# Side-chain swaps in a nanobody against a dinitrogenase cofactor biosynthesis domain

The target is a dinitrogenase iron-molybdenum cofactor biosynthesis domain-containing protein from Piscirickettsiaceae.

Target sequence: MKIAFSSPNGKTLAGHAGKCPGFVVMEVKEGDVTSSLRVKLAKDQVFSQLAGPLSALPEHPLQGIDKLVTKGCGEGLVRRLASDGIEVIVTDVDTPEAFMETLTKV

Starting nanobody (VHH), numbered sequentially rather than by an antibody scheme: EVKLVESGGGLVQPGGSLRLSCAASGRIFSIDYMGWYRQTPGKQRDLVAGIFSDGSIRYGDSVKGRFTISRDNTKNTVYLQMNSLKPEDTAVYYCAALLRLEGSLALRLYWGQGTQVTVSS

Predicted complex (target, then binder):
Amino acid sequence: MKIAFSSPNGKTLAGHAGKCPGFVVMEVKEGDVTSSLRVKLAKDQVFSQLAGPLSALPEHPLQGIDKLVTKGCGEGLVRRLASDGIEVIVTDVDTPEAFMETLTKV
Amino acid sequence: EVKLVESGGGLVQPGGSLRLSCAASGRIFSIDYMGWYRQTPGKQRDLVAGIFSDGSIRYGDSVKGRFTISRDNTKNTVYLQMNSLKPEDTAVYYCAALLRLEGSLALRLYWGQGTQVTVSS
Repeated sequence: MKIAFSSPNGKTLAGHAGKCPGFVVMEVKEGDVTSSLRVKLAKDQVFSQLAGPLSALPEHPLQGIDKLVTKGCGEGLVRRLASDGIEVIVTDVDTPEAFMETLTKV
Repeated sequence: EVKLVESGGGLVQPGGSLRLSCAASGRIFSIDYMGWYRQTPGKQRDLVAGIFSDGSIRYGDSVKGRFTISRDNTKNTVYLQMNSLKPEDTAVYYCAALLRLEGSLALRLYWGQGTQVTVSS
């Protein structure tokens, strides 16, 4: 499972997922975080600039994510991501690590 | 609009028990997670216990073996049974829920107003 966090600085969770240029992507297997990578989007890769669904863009750095965690996301983006099987989670938690505390224990 | 309403807090002696309840109300499509957090003045809010939609449960280290989380899905309600209470358990206890409203595709995190638990002689 791959989870993307809106985080331009790579440390704290941010809002405005549609305009966000940077993400932290964590891979989770069997409840454990197996990788954590900082992903930056080119200007034409920012969600607000995309002409179509993420599934139609195989070169996109966020291709293959299952969840998007953010402090804020517009309804249009929520619907586009849902059509690709990507679940959006809106939260006021401060960091990706603090959020993962709710997902990583048995 | 979603409301999380905590109840069951109060004053209790060391070694005593309390049971907290939190009911989620509103036009809710589904609940992915409900949990309890606690906060003392000047400190961060700590995880006490949480329960996911698949039934998996998570406890904070300081409450393992003393506290039990449970839920009633028909009432969108989570419970926290607190046994063997200690003065260190004195805090405001907050309910949190990660849920989806009807007509929304996003999960959103909501917080209750909090209920005071005081453990004192």

All structures and binding outcomes below are computed predictions, not assay measurements.

## 1. Leu109Gln

The CDR3 swap Leu109Gln is predicted to be neutral. Both residues form a main-chain hydrogen bond with target Val90 and rest against target Thr91. The glutamine amide adds hydrogen bonds to target Thr91 and Thr102, but binder Phe52 leaves target Leu103 and binder Trp111 loses its bond to target Asp92. Gains and losses may cancel, and the starting design remains the current lead.

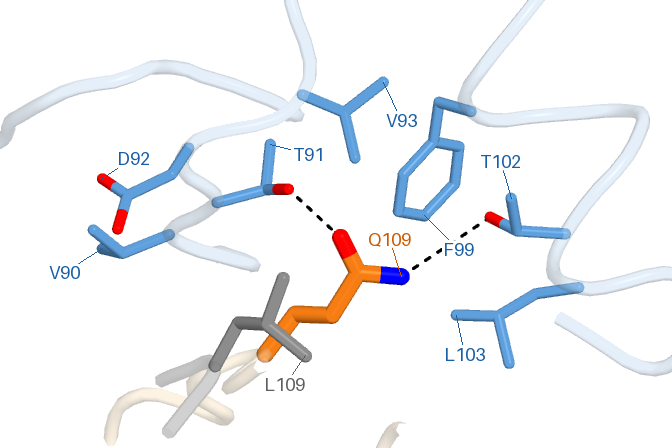
Leu109Gln near target Val90, Thr91 and Thr102, with the old side chain gray, the new one orange and target residues blue. In every panel, a dashed line is a polar contact in that particular model; the text goes by what most predictions agree on, which may be fewer bonds.

## 2. Leu107Trp

With Leu107Trp in CDR3, the modelled interface deteriorates. Leucine lies against target Glu87 and Ile89 while its backbone pairs with target Val88 and Val90, much as neighbouring β-strands do. The mutant has no reliable placement and is dropped. An indole ring may be too bulky to sit comfortably beside this pairing.

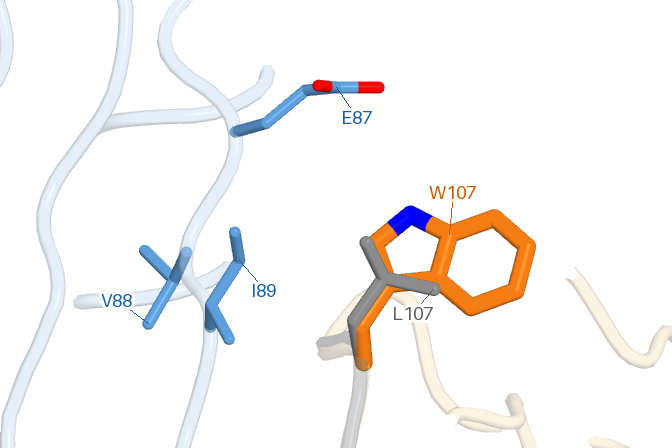
Leu107Trp beside target Glu87, Val88 and Ile89.

## 3. Arg58Trp, Leu98Trp, Leu107His

Combining Arg58Trp in CDR2 with Leu98Trp and Leu107His in CDR3 is predicted to be strongly deleterious. In the current lead, Arg58 hydrogen-bonds to the backbone of target Glu101, and both leucines touch target Ile89. Rigid rings may suit these sites poorly, but the mutant's position is uncertain and no single swap can be blamed. None is kept.

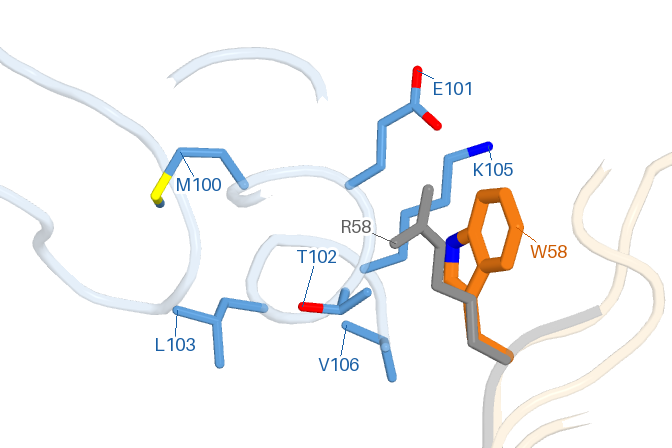
Arg58Trp, laid onto the earlier design's pose, near target Glu101 and Lys105.

## 4. Ile57Thr

Ile57Thr in CDR2 leaves the modelled interface about as favorable as before. Neither side chain makes lasting contact with the target, which probably explains the tolerance. Binder Asp32 comes close to the like-charged target Glu87 without evident net cost. The swap is not carried forward.

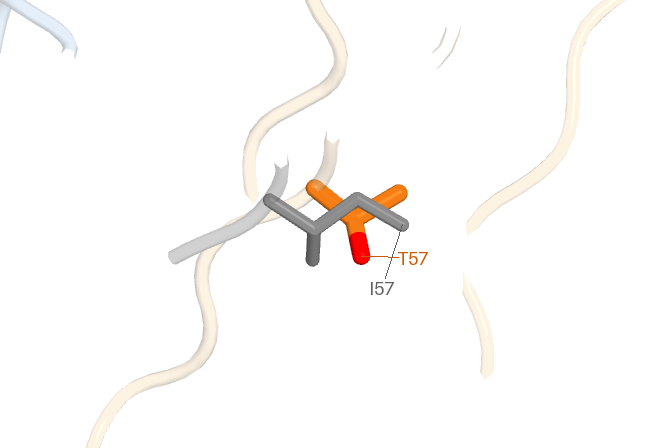
Ile57Thr, with no target residue near enough to draw.

## 5. Phe52Trp, Leu107His, Leu109Ala

When Phe52Trp, Leu107His and Leu109Ala are made together, the modelled interface deteriorates sharply. In the current lead, Phe52 of CDR2 meets target Leu103, and the two leucines line the target strand from Glu87 to Thr91. The mutant cannot be placed with confidence and is discarded. Losing both leucines plausibly strips nonpolar cover from the backbone pairing, although the larger ring at 52 may also contribute.

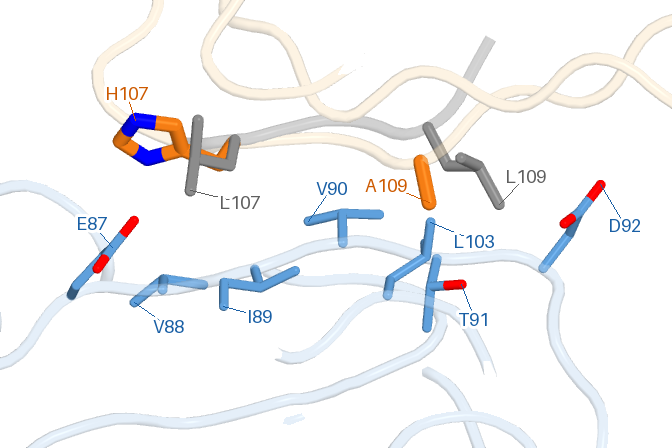
Leu107His and Leu109Ala alongside target Glu87 through Asp92.

## 6. Tyr33Phe, Leu101Ser, Leu109Gln

The mutant carrying Tyr33Phe, Leu101Ser and Leu109Gln is predicted to be strongly beneficial. In CDR1, Tyr33 only grazes target Thr102, whereas phenylalanine, lacking the hydroxyl, makes a hydrophobic contact with target Leu103. Binder Gln109 keeps the main-chain bond to target Val90 and adds hydrogen bonds to target Thr91 and the Asp92 backbone. CDR3 position 101 has no stable target contact before or after.

Elsewhere, framework Gln44 bonds to target Asp94, framework Leu47 meets target Thr102, and CDR2 Asp54 settles against target Lys105. Since Leu109Gln alone is neutral, the gain presumably depends on the other swaps or on the combination. All three are carried forward in what is now the current lead.

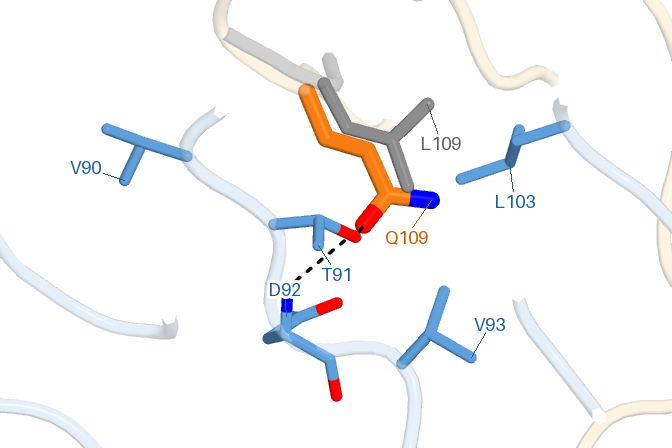
Leu109Gln with target Val90, Thr91, Asp92 and Leu103.

## 7. Ala106Asn

Ala106Asn in CDR3 is predicted to be highly deleterious. The alanine methyl group sits against target Val78, on a helix, and Val88, on the strand. Asparagine would bring a larger, polar group to this hydrophobic spot, a likely reason that no dependable bound arrangement emerges. Alanine stays.

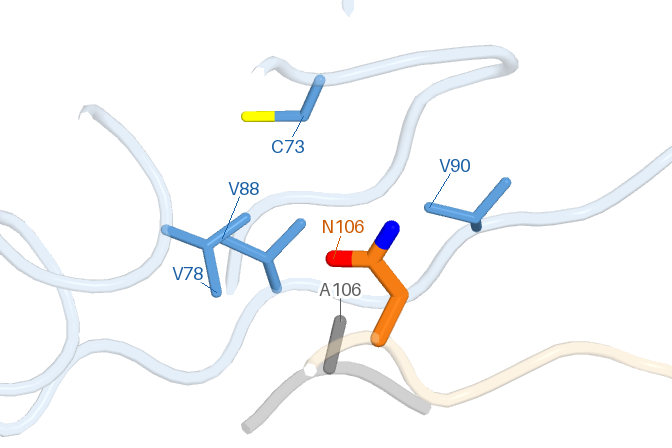
Ala106Asn among target Cys73, Val78, Val88 and Val90.

## 8. Asp54Tyr, Arg58Lys, Leu107Tyr

With Asp54Tyr, Arg58Lys and Leu107Tyr, the modelled interface deteriorates greatly. In the current lead, Asp54 forms a salt bridge with target Lys105, and Arg58 bonds to the backbone of target Met100, Glu101 and Thr104. The swaps remove that acid, reduce the hydrogen-bonding reach at 58 and put a ring beside the target strand. Any of these could account for the mutant's ill-defined placement, and it is set aside.

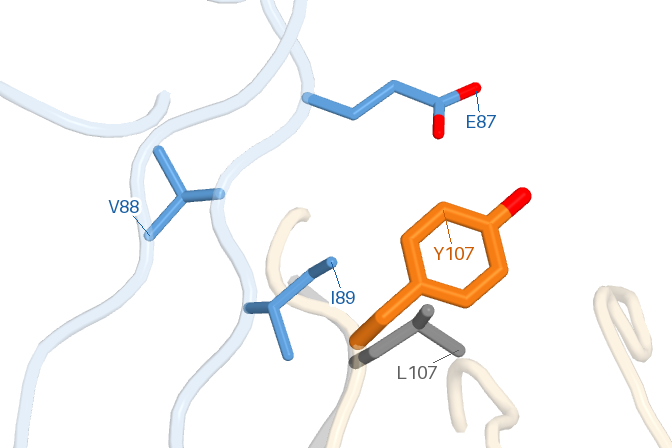
Leu107Tyr next to target Glu87, Val88 and Ile89.

## 9. Phe33Val, Arg58Lys, Gln109Leu

Together, Phe33Val, Arg58Lys and Gln109Leu are predicted to be deleterious. Valine still reaches target Leu103, but lysine merely brushes target Glu101 and Thr102, suggesting that positive charge alone cannot replace arginine's branched hydrogen-bond donor. Leucine retains the backbone pairing while giving up the bonds to target Thr91 and Asp92. New contacts, including a salt bridge from binder Arg100 to target Glu87, apparently do not compensate, so the current lead stands.

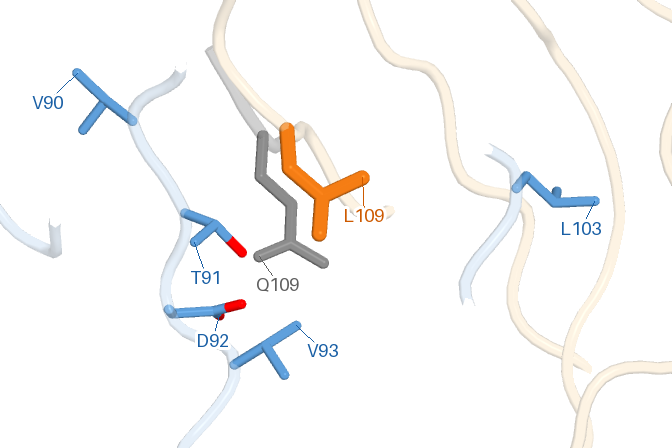
Gln109Leu near target Val90, Thr91 and Asp92.

## 10. Phe52Ser, Leu105Met, Leu107Trp

The swaps Phe52Ser, Leu105Met and Leu107Trp make the modelled interface deteriorate markedly. Binder Phe52 spans target Leu103, Thr104 and Lys105, and the small serine holds none of them. Methionine preserves the contact with target Arg79, while tryptophan keeps the backbone pairing and target Ile89 but loses target Glu87. The nanobody also shifts, and its Gln44 and Leu47 contacts disappear. Lost aromatic packing and added bulk at the strand may both matter; the mutant is rejected.

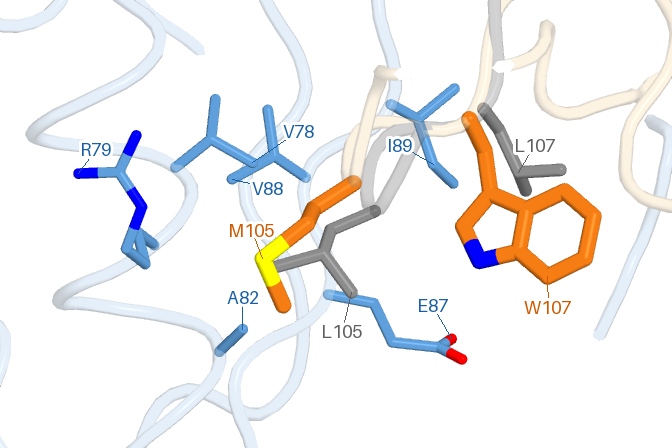
Leu107Trp and Leu105Met with target Arg79, Ala82, Glu87 and Ile89.

## 11. Arg108Phe

Arg108Phe in CDR3 is predicted to be neutral. Arginine forms a salt bridge with target Glu75 and leans on target Val90; phenylalanine keeps only the latter contact. Binder Gln44 also loses its bond to target Asp94. These polar contacts therefore seem dispensable, or else the ring's packing offsets their loss. The current lead retains arginine.

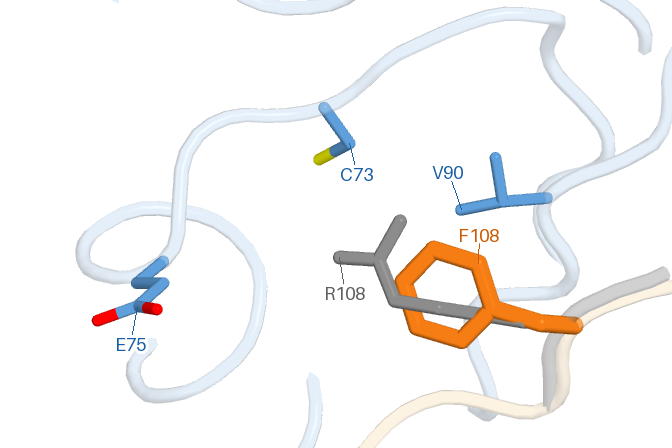
Arg108Phe beside target Cys73, Glu75 and Val90.

## 12. Asp54Ser, Ala106Val, Gln109Leu

On introducing Asp54Ser, Ala106Val and Gln109Leu, the modelled interface deteriorates. Serine forfeits the salt bridge to target Lys105. Valine touches target Val90 as well as Val78 and Val88, but the nanobody moves, and its Leu109 leaves the strand to skim target Thr102 and Leu103. Extra bulk at 106 might drive the displacement, though this mutant does not isolate it. The swaps are not retained.

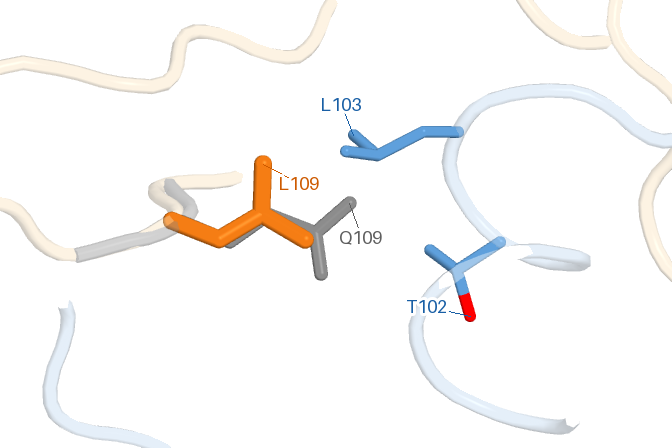
Gln109Leu near target Thr102 and Leu103, with the old binder laid onto the new pose.

## 13. Gly103Thr, Ala106Thr, Gln109Leu

The CDR3 combination Gly103Thr, Ala106Thr and Gln109Leu is predicted to be severely deleterious. Binder Gly103 has no persistent target contact, though its flexibility could help shape the loop. Threonine at 106 would bring a branched, polar group to target Val78 and Val88, and leucine cannot reproduce the amide's hydrogen bonds. These explanations remain tentative because the bound geometry is unresolved. The current lead is unchanged.

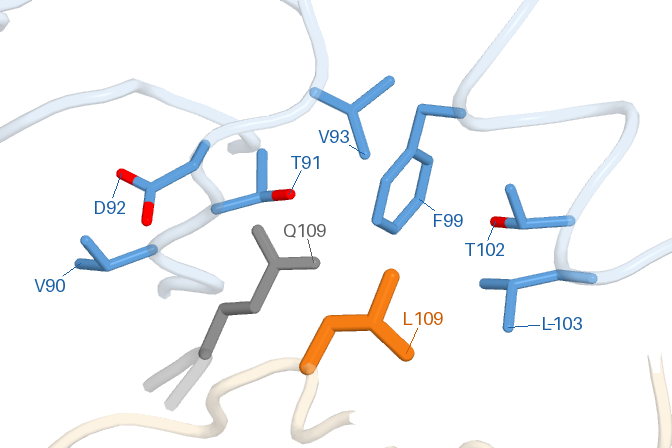
Gln109Leu with target Val90, Thr91, Asp92 and Phe99.

## 14. Phe33Arg, Arg58Thr, Gln109Val

With Phe33Arg, Arg58Thr and Gln109Val, the modelled interface deteriorates steeply. The new arginine still contacts target Leu103 and bonds to the backbone there and at Lys105. However, the short threonine loses all of binder Arg58's contacts, and valine, though paired with target Val90, lacks the bonds to target Thr91 and Asp92. Binder Phe52 also parts from target Leu103. The losses appear to outweigh the gains, and the mutant is dropped.

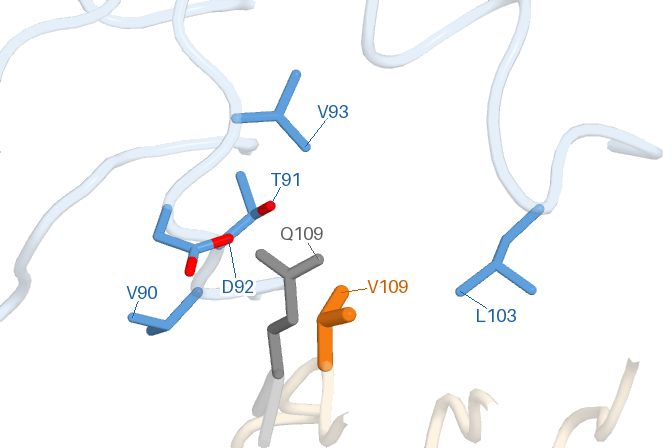
Gln109Val near target Val90, Thr91, Asp92 and Leu103.

## 15. Gln109Tyr

The single swap Gln109Tyr is predicted to be strongly deleterious. Glutamine fits against target Thr91 and Asp92 at the end of the paired strand, whereas the tyrosine mutant yields no trustworthy complex. Because leucine and glutamine are interchangeable in the starting design, the ring's size and rigidity are a likelier cause than amide loss alone. Glutamine is kept.

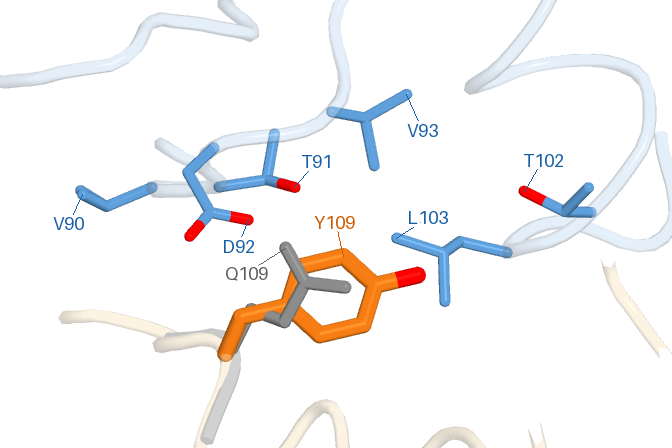
Gln109Tyr, laid onto the earlier design's pose, beside target Thr91, Asp92 and Thr102.

## 16. Arg58Tyr

Arg58Tyr causes the modelled interface to deteriorate severely. Arginine lies along target Glu101 and donates hydrogen bonds to the backbone around the end of that helix, where exposed carbonyls generally welcome a positive group. Tyrosine is neutral and cannot offer the same network, which may be why the mutant finds no well-defined position. Arginine remains.

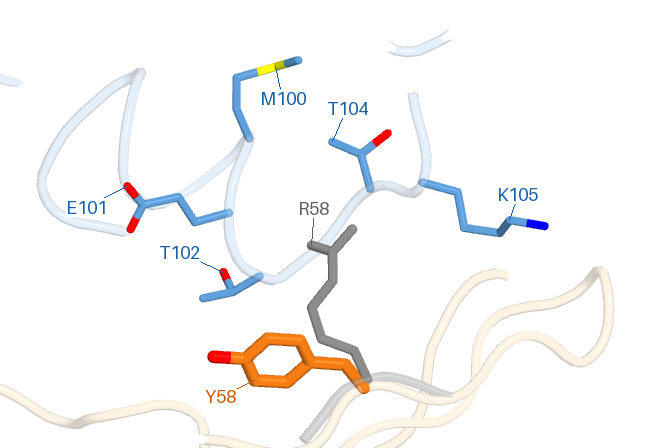
Arg58Tyr, laid onto the earlier design's pose, near target Met100, Glu101 and Thr104.

## 17. Ser104Asp

With Ser104Asp in CDR3, the modelled interface improves. Neither residue engages the target consistently, so direct contacts do not explain the gain; an effect on loop shape or charge is possible. This mutant becomes the current lead.

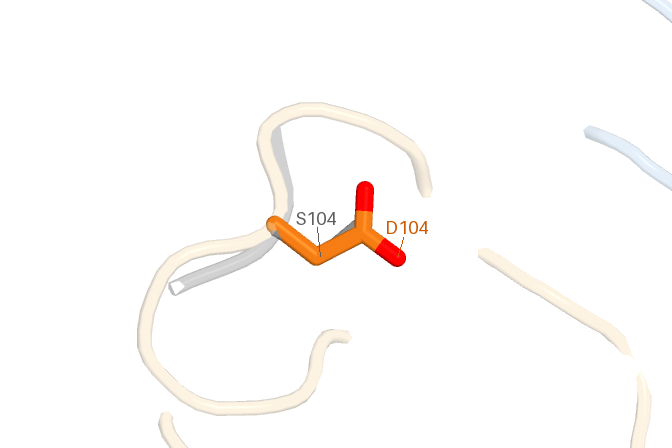
Ser104Asp, with no target residue close enough to show.

## Final design

The best design carries Tyr33Phe, Leu101Ser, Ser104Asp and Leu109Gln. It is predicted to be far better than the starting nanobody, with moderate confidence in the modelled interface.

Final sequence: EVKLVESGGGLVQPGGSLRLSCAASGRIFSIDFMGWYRQTPGKQRDLVAGIFSDGSIRYGDSVKGRFTISRDNTKNTVYLQMNSLKPEDTAVYYCAALLRSEGDLALRQYWGQGTQVTVSS

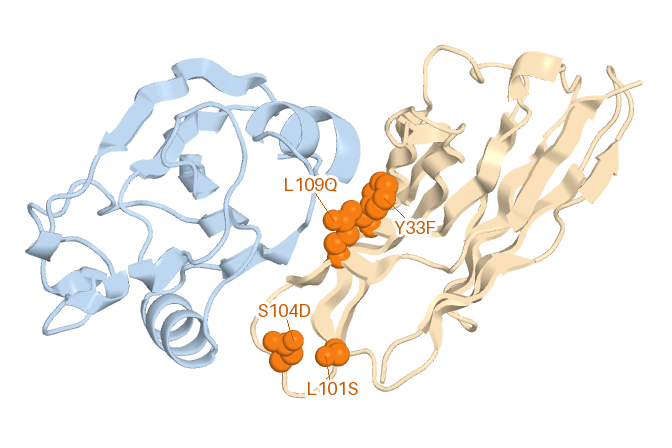
The whole final complex, with the target pale blue, the binder pale orange and side chains that differ from the start as orange spheres.

## What the predictions favor

The predictions favor a CDR3 that pairs with the target strand, joining the backbones of binder residues 107 and 109 to target Val88 and Val90. Leucine suits position 107, against target Glu87 and Ile89, and a small alanine suits 106, against target Val78 and Val88. Glutamine at 109 supplies hydrogen bonds to target Thr91 and Asp92, although it brings no predicted gain alone. Position 108 accepts either arginine or phenylalanine against target Val90.

A second patch covers target Met100 through Lys105. Here the models favor binder Arg58 for bonding to the target backbone. The best design also places Phe33 and Phe52 against target Leu103 and Asp54 opposite target Lys105, but support for these choices comes only from combined swaps.

The predictions argue against aromatic rings at binder positions 58, 107 and 109, and against larger or polar side chains at 106. Overall, they favor compact nonpolar packing along the target strand, with flexible hydrogen-bond donors reaching the exposed backbone nearby.